# Shaping a nanobody for a pyridoxamine 5'-phosphate oxidase domain

A lone tyrosine, offering both an aromatic ring and a hydroxyl, sits on a strand of the target site. The site also holds two helix phenylalanines, several basic residues and a proline-rich loop. It belongs to a pyridoxamine 5'-phosphate oxidase N-terminal domain-containing protein from Actinomycetota.

Target sequence: MTEPLPANVRAFVEAQPVGILATTRPDGSIRQSLVYHVLDGDRIEISTLGSRAKARDVARIGRASYCVPAHERPFASVTLEGPARIVTEGAGAITTALFGKIFGTPPDPPLTDEAVAAMDRVILELTVARAYGASYLPED

Starting nanobody: DVQLQESGGGLVQAGGSLRLSCAASGSILHFLLMGWWRQAPGKEREFVARIKVNRSPELADSVKGRFTISIDSAENTLALQMNRLKPEDTAVYYCFAIDDNNYWGQGTQVTVSS

Here is the predicted structure of the unmutated complex.
Amino acid sequence: MTEPLPANVRAFVEAQPVGILATTRPDGSIRQSLVYHVLDGDRIEISTLGSRAKARDVARIGRASYCVPAHERPFASVTLEGPARIVTEGAGAITTALFGKIFGTPPDPPLTDEAVAAMDRVILELTVARAYGASYLPED
Amino acid sequence: DVQLQESGGGLVQAGGSLRLSCAASGSILHFLLMGWWRQAPGKEREFVARIKVNRSPELADSVKGRFTISIDSAENTLALQMNRLKPEDTAVYYCFAIDDNNYWGQGTQVTVSS
């Protein structure tokens, strides 16, 4: 059983717009990508395209690392690691939530799984098994 | 990788028209947002027009009624039709898109002479 993220870590991750996703290339080297995210429970949800290299890396390896930096001073960060997978069920709702985070207003009408699938959209989902760097966050 | 490339810029007399195009390396229909921003010398980049998925086009107040933004699915391009151009429209025009992050084109110069 994975323990829930501490409240200060959760609040920090939810407040940041982007993070740096690290995945493994076919040759074993590291790929890094800046991406938008939402946090749902202990899962990081990233809406991307199924054809993107980061999505293919995760489909092949099943793991990822995600560093969430502070967008302003004081500069802190949290690194989240764990199993990762590509999912399509529920992708409409997750992309709708992400759109709302990015643009301040969700799409109207909300995106359906069918609509996002037609756009080649998938969710890269990281289940947080490990979090570190949090000791530098403010307690409140 | 996402690549965006603008074309169609140039020199035009005030009152004239230009059509800008932005080509994307992947399907243009897959983005959550496509749009145009511009930057005049010594100024910050400013919003011109955008299309978000499931939303009507939005244009900056300064260009409403003169500019039209559209997606050409067959050509896989984003277009900006600019009519009744004014000297204050002189700027580098950038294609912009959002997918899993923000992506910018290299820019194309538009110069409107009086």

Every structure here is a computer model, and every effect on binding is predicted from those models, not measured. Each round mutates the reference, the best design so far. Numbering runs sequentially along each chain, without an antibody scheme.

## Round 1: Phe31Trp + Leu32Phe + Leu33Ile

Problem: What does a bulkier CDR1 loop do?

Solution: It is predicted to impair binding. In the reference, binder Leu32 rests on target Arg121 and Leu33 on target Phe103, while Phe31 makes little contact. The variant cannot be placed reliably, so crowding is only a guess.

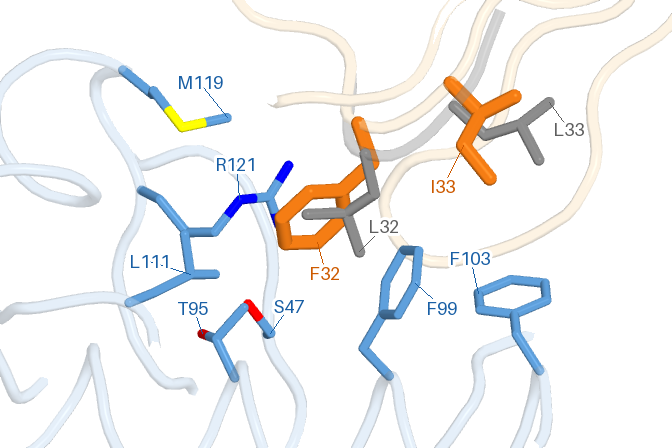
Leu32Phe + Leu33Ile, with old side chains gray, new ones orange, and target residues including Phe99, Phe103 and Arg121 blue. These views use one predicted model apiece and draw its polar contacts as dashes; the text counts only contacts that most of the models share.

## Round 2: His30Met + Asn101Leu

Problem: What if two polar residues in CDR1 and CDR3 turn hydrophobic?

Solution: Predicted binding is reduced. Binder His30 and Asn101 hydrogen-bond to the target backbone at Met119 and Leu34, respectively. Neither replacement side chain can donate such a bond, a possible cost, though the variant's pose is uncertain.

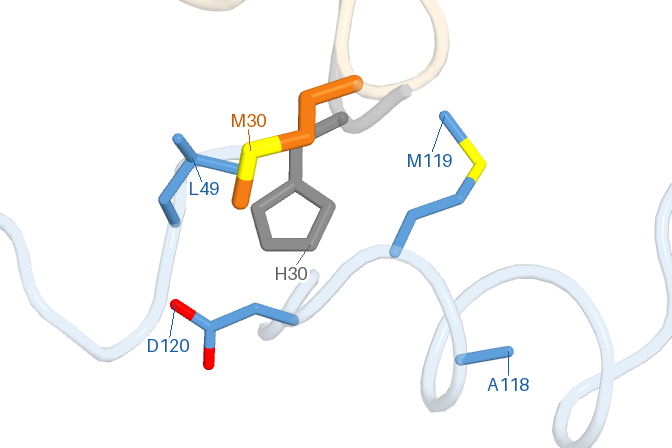
His30Met beside target Leu49 and Met119.

## Round 3: Leu29Ser + Leu32Asp

Problem: How does CDR1 fare with two leucines made polar?

Solution: The variant is predicted to bind much more weakly. Binder Leu29 only grazes target Met119, while Leu32 lies against target Arg121. Aspartate could in principle pair with that arginine, but no dependable pose supports this.

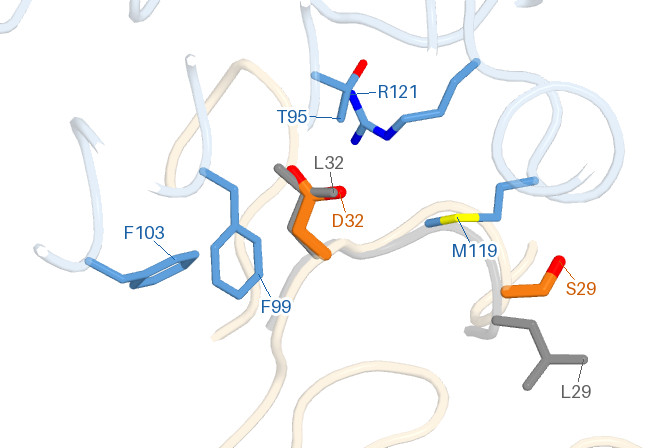
Leu29Ser + Leu32Asp laid onto the reference pose, near target Phe99, Met119 and Arg121.

## Round 4: His30Asn + Leu33Tyr + Asn54Glu

Problem: What follows from an amide and a phenol in CDR1, plus an acid in CDR2?

Solution: Expected affinity falls sharply. The original residues meet three target patches: His30 at Leu49 and Met119, Leu33 at Phe103, and Asn54 at Pro109. Without a trustworthy pose, the loss cannot be traced to any one.

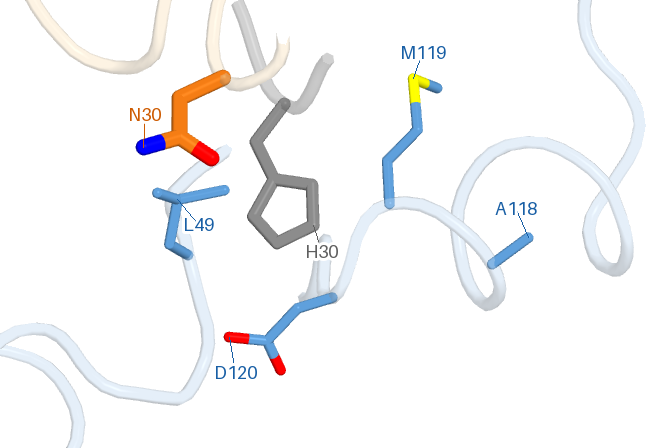
His30Asn near target Leu49, Met119 and Asp120.

## Round 5: Leu33Met

Problem: Does an unbranched side chain matter at this CDR1 position?

Solution: Leu33Met is predicted to improve binding and joins the reference. Like leucine, methionine leans on target Phe103, and its flexibility may allow a better fit. Elsewhere, binder Arg55 gains contacts with target Thr105, Pro107 and Asp108, while binder His30 loses its hydrogen bond to target Met119.

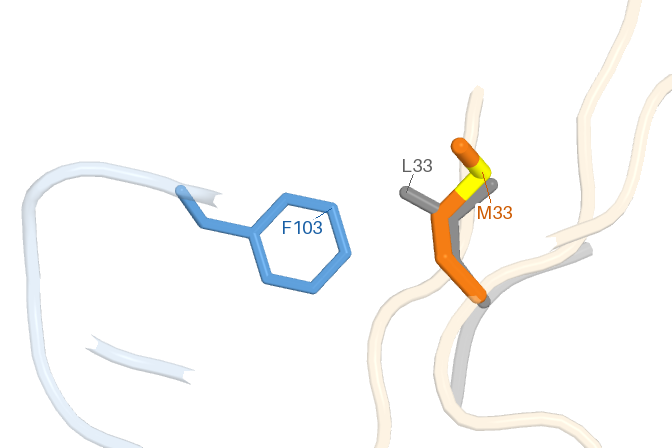
Leu33Met beside target Phe103.

## Round 6: Lys52Arg + Arg55Tyr + Ile98Tyr

Problem: What do an arginine and two tyrosines bring to CDR2 and CDR3?

Solution: Predicted binding is essentially unchanged, so the reference stays. Binder Tyr55 spreads over target Phe103 and the Thr105 to Pro107 stretch. However, binder Arg52 lacks lysine's contact with target Phe99, and Tyr98 only skims target Tyr36, where isoleucine meets Tyr36, Ile102 and Phe103. Gains and losses may cancel.

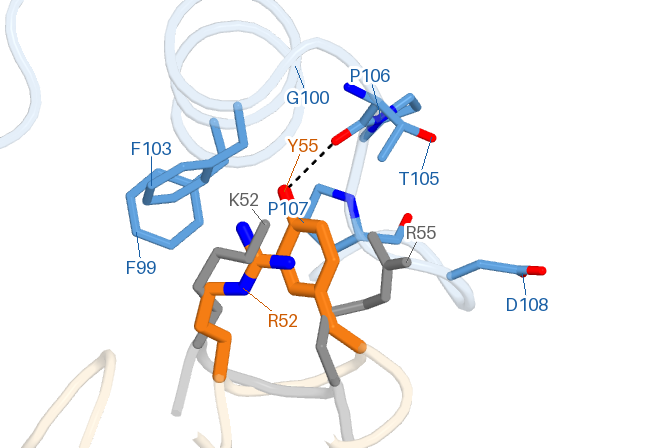
Lys52Arg + Arg55Tyr near target Phe99, Phe103 and Pro107.

## Round 7: Asn102Lys

Problem: How does a positive charge fare late in CDR3?

Solution: Asn102Lys is expected to reduce affinity greatly. Binder Asn102 touches and hydrogen-bonds to target Tyr36, whereas the lysine variant has no reliable placement. A long cation may be a poor match for a site already carrying target Arg52, Lys54 and Arg121.

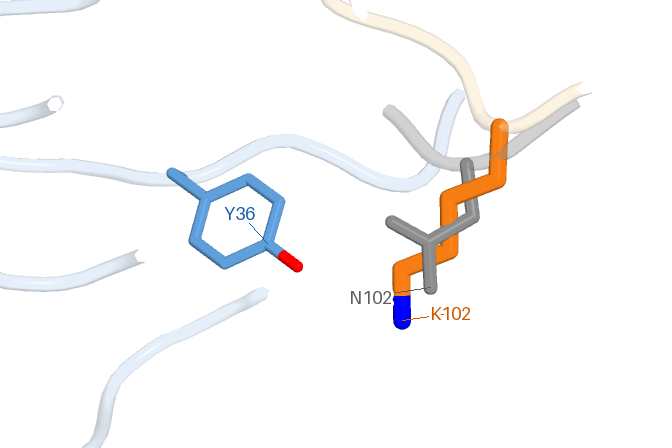
Asn102Lys beside target Tyr36.

## Round 8: Lys52Arg + Asn102Asp

Problem: What about a negative charge there, paired with arginine in CDR2?

Solution: The pair is predicted to bind far more tightly, and both mutations are kept. Their contacts are familiar: binder Arg52 lies on target Phe99 and Phe103, and Asp102 retains the hydrogen bond to target Tyr36. Binder Tyr103 also gains a hydrogen bond to the target's own Arg52. A flat guanidinium may suit the rings, and an acid the basic site, but their contributions cannot be separated here.

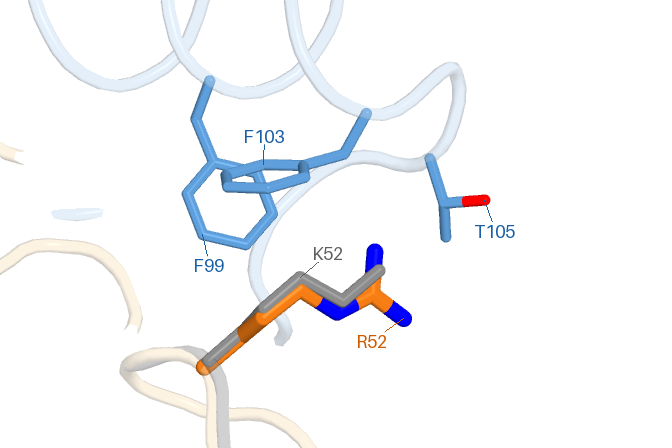
Lys52Arg with target Phe99, Phe103 and Thr105.

## Round 9: Arg52Asn + Asn101Arg

Problem: What if arginine and asparagine trade places between CDR2 and CDR3?

Solution: The swap is predicted to impair binding. Binder Asn52 hardly reaches target Phe99 and leaves Phe103. Binder Arg101 still touches target Leu34, without asparagine's hydrogen bond. Lost coverage of the phenylalanines is one plausible cause.

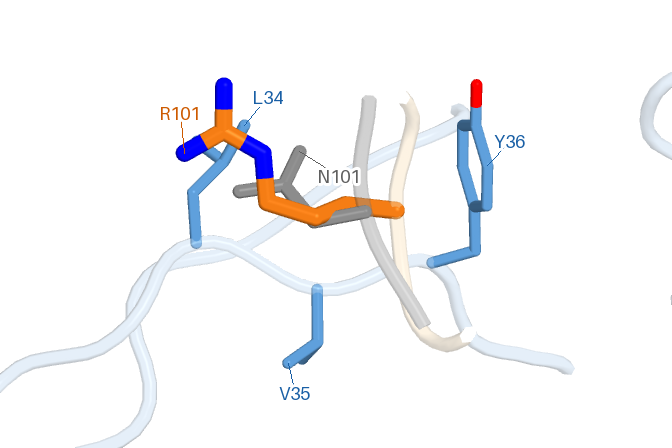
Asn101Arg alongside target Leu34, Val35 and Tyr36.

## Round 10: Asp100Glu + Asn101Tyr

Problem: How does the middle of CDR3 respond to larger side chains?

Solution: Predicted binding is strongly reduced. Binder Glu100 keeps the salt bridges to target Arg52 and Lys54, but loses aspartate's hydrogen bonds to target Thr48 and the Tyr36 backbone. Binder Tyr101 merely brushes target Leu34. This suggests that geometry matters alongside charge at position 100, though either mutation could contribute.

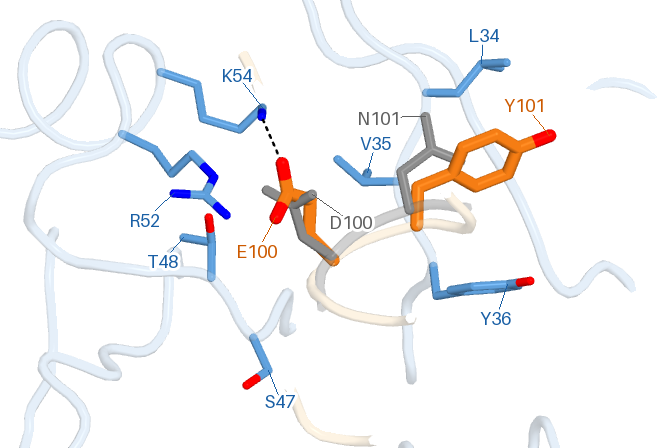
Asp100Glu + Asn101Tyr among target Leu34, Tyr36, Thr48 and Lys54.

## Round 11: Leu29Tyr + Phe31Leu + Arg55Glu

Problem: What does a CDR2 charge reversal do alongside two CDR1 swaps?

Solution: Much weaker binding is predicted. Binder positions 29 and 31 remain peripheral. Binder Arg55 contacts target Phe99 and Pro107 and hydrogen-bonds to the Pro106 backbone, whereas glutamate cannot donate that bond and scarcely reaches the loop. Binder Asn54 loses contacts there too, pointing to a loosened hold on this loop.

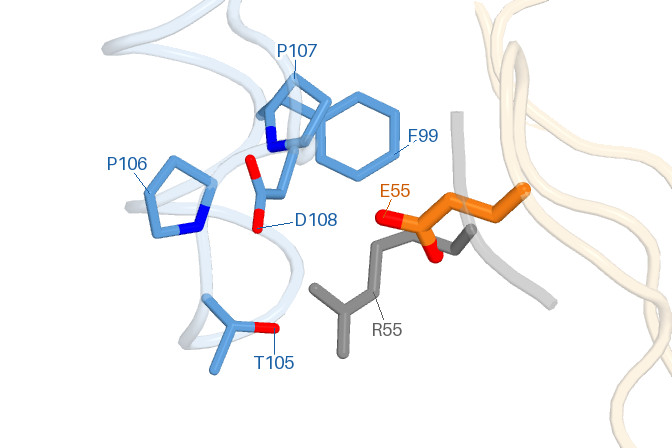
Arg55Glu near target Phe99, Pro106, Pro107 and Asp108.

## Round 12: His30Tyr + Asp100Trp

Problem: What happens with large aromatics in both CDR1 and CDR3?

Solution: They are expected to reduce affinity severely. Binder His30 sits against target Leu49 and Met119, while Asp100 bonds to target Thr48, Arg52 and Lys54. No credible pose emerges, but tryptophan cannot form salt bridges and may be too large.

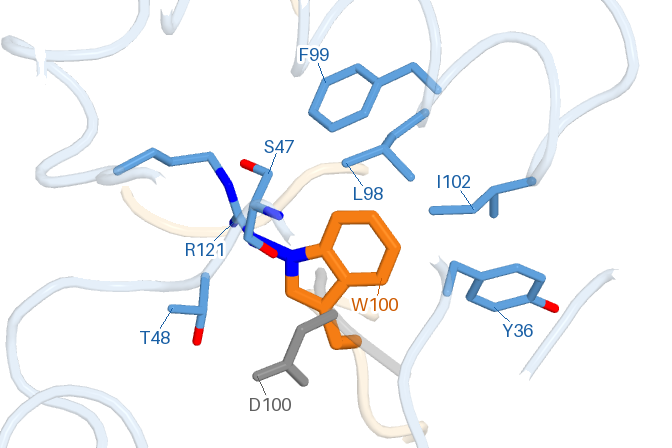
Asp100Trp with target Tyr36, Thr48 and Arg121.

## Round 13: His30Glu + Val53Phe

Problem: How do an acid in CDR1 and a ring in CDR2 combine?

Solution: Predicted binding drops steeply. Binder Glu30 gives up histidine's contact with target Met119 and approaches target Asp120, where like charges probably repel. Binder Phe53 keeps valine's contact with target Leu111 but exchanges Phe99 for Met119, and its neighbour Asn54 loses contacts with the target loop.

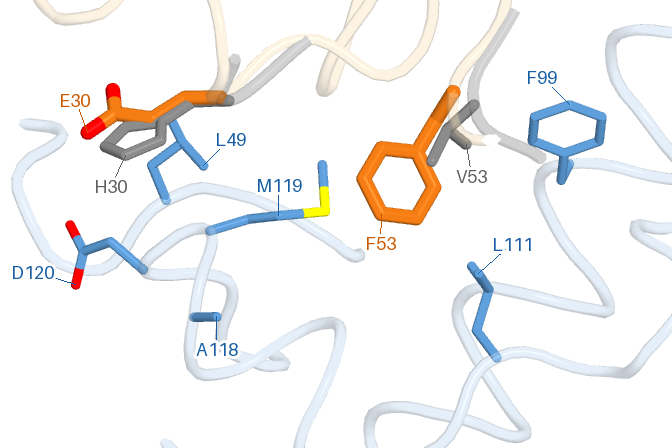
His30Glu + Val53Phe near target Leu111, Met119 and Asp120.

## Round 14: His30Arg + Tyr103Trp

Problem: What about the opposite charge at position 30, with tryptophan in CDR3?

Solution: This variant is predicted to bind more weakly. Binder Arg30 forms a salt bridge with target Asp120, but leaves target Leu49 and loses the backbone hydrogen bond to Arg121. Binder Trp103 lacks tyrosine's bond to target Arg52. The new ion pair apparently does not repay these losses.

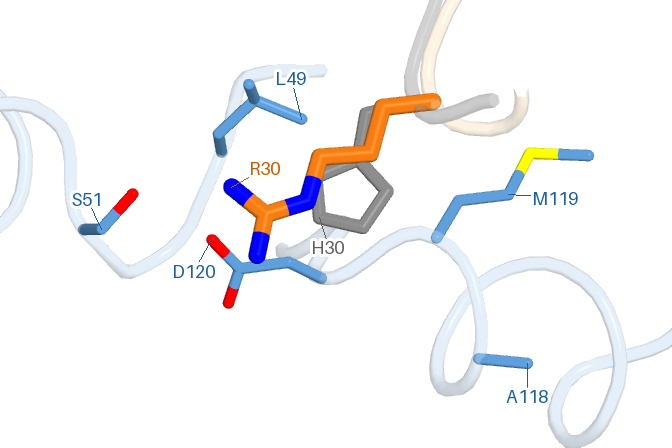
His30Arg with target Leu49, Met119 and Asp120.

## Round 15: Arg52Leu

Problem: How does a purely hydrophobic residue compare at this CDR2 position?

Solution: Arg52Leu is expected to reduce affinity. Both side chains touch target Phe99 and Phe103, so the contacts alone do not explain it. Arginine may add a cation–π attraction, between its positive charge and the ring faces, that leucine cannot supply.

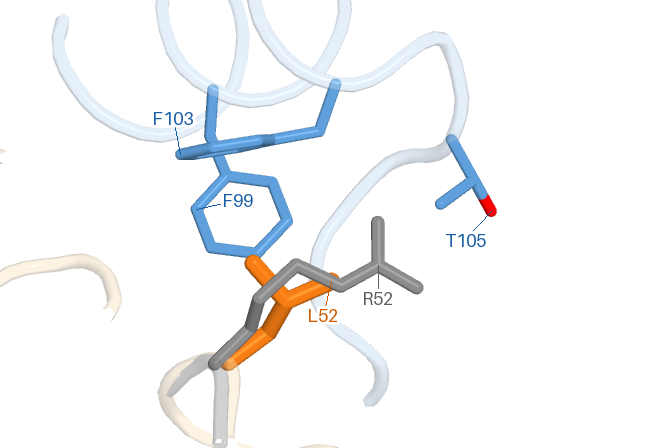
Arg52Leu beside target Phe99 and Phe103.

## Round 16: Phe31Leu + Leu32Gly

Problem: What does trimming CDR1 do?

Solution: It is predicted to impair binding. Binder position 31 stays marginal, while Gly32 has no side chain to lay against target Arg121. Binder His30, Arg52 and Val53 each lose a hydrophobic partner despite gains elsewhere, so glycine may unsettle the surrounding loops.

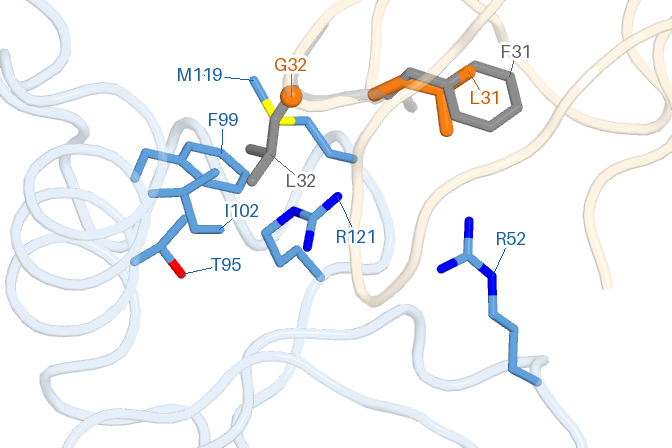
Phe31Leu + Leu32Gly near target Arg52, Phe99 and Arg121.

## Round 17: His30Asn + Asp99Glu + Asn101Gly

Problem: What comes of a small amide in CDR1, with a longer acid and a glycine in CDR3?

Solution: The trio is expected to enhance affinity and enters the reference. Binder Asn30 preserves histidine's contacts. Binder Glu99 keeps the salt bridge to target Arg52 and adds contact with target Leu49. Meanwhile, Gly101 surrenders the hydrogen bond to target Leu34, and binder Asp100 and Tyr103 lose their bonds to target Arg52. Glutamate's reach or glycine's freedom may compensate, but neither is tested alone.

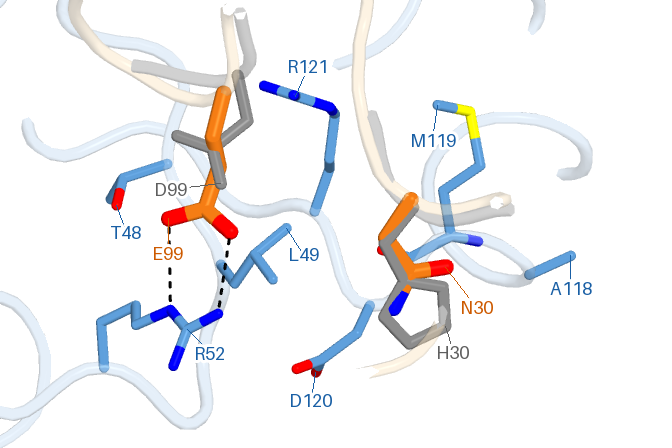
His30Asn + Asp99Glu among target Leu49, Arg52, Met119 and Arg121.

## Round 18: Leu29Met + Ile98Phe

Problem: What do methionine in CDR1 and phenylalanine in CDR3 change?

Solution: Predicted binding is reduced. Binder position 29 still only grazes target Met119. Binder Phe98 keeps target Tyr36 and Phe103 and trades Ile102 for Leu98 and Phe99, but binder Arg52, Val53 and Asn54 all lose contacts. The larger ring may gain its place at CDR2's expense.

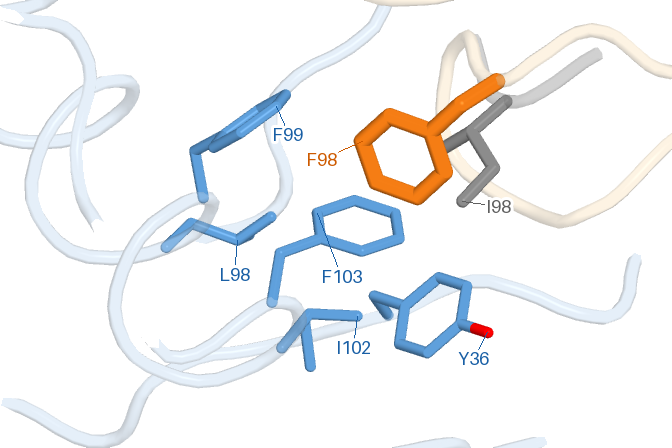
Ile98Phe among target Tyr36, Phe99, Ile102 and Phe103.

## The resulting design

The best design overall comes from round 17 and carries His30Asn + Leu33Met + Lys52Arg + Asp99Glu + Asn101Gly + Asn102Asp. It is predicted to bind far more tightly than the starting nanobody, with a confidently modelled interface.

Final sequence: DVQLQESGGGLVQAGGSLRLSCAASGSILNFLMMGWWRQAPGKEREFVARIRVNRSPELADSVKGRFTISIDSAENTLALQMNRLKPEDTAVYYCFAIEDGDYWGQGTQVTVSS

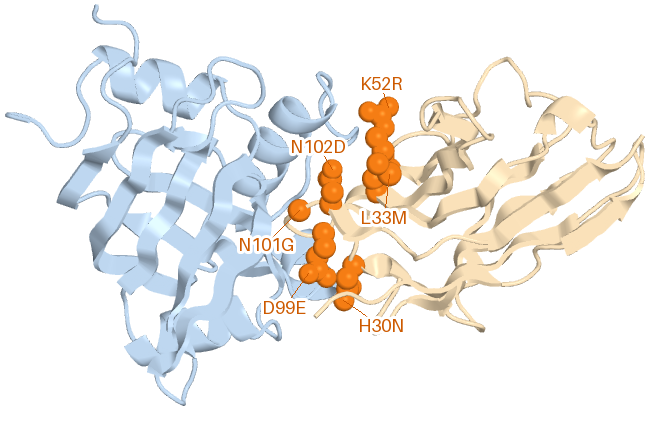
The whole final complex, with the target pale blue, the binder pale orange and the mutated side chains as orange spheres.

## What this target wants

Around target Phe99 and Phe103, the predictions favor moderately sized hydrophobic residues at binder Met33, Val53 and Ile98, with arginine at 52. Binder Asn54 and Arg55 supply hydrogen bonds to the backbone of the target's proline-rich loop.

Toward the target's strands and basic residues, they favor an acidic CDR3: Glu99 for target Arg52, a short Asp100 for target Thr48, Lys54 and the Tyr36 backbone, and Asp102 for target Tyr36. Glycine is accommodated at binder position 101. In CDR1, they favor a compact polar residue at 30 and leucine at 32, against target Arg121.

The predictions argue most directly against lysine at binder position 102 and leucine at 52. Less certainly, because these mutations come in combinations, they disfavor a charged residue at 30, an acid at 55, replacing Leu32, and extra bulk at 53, 98 or 100.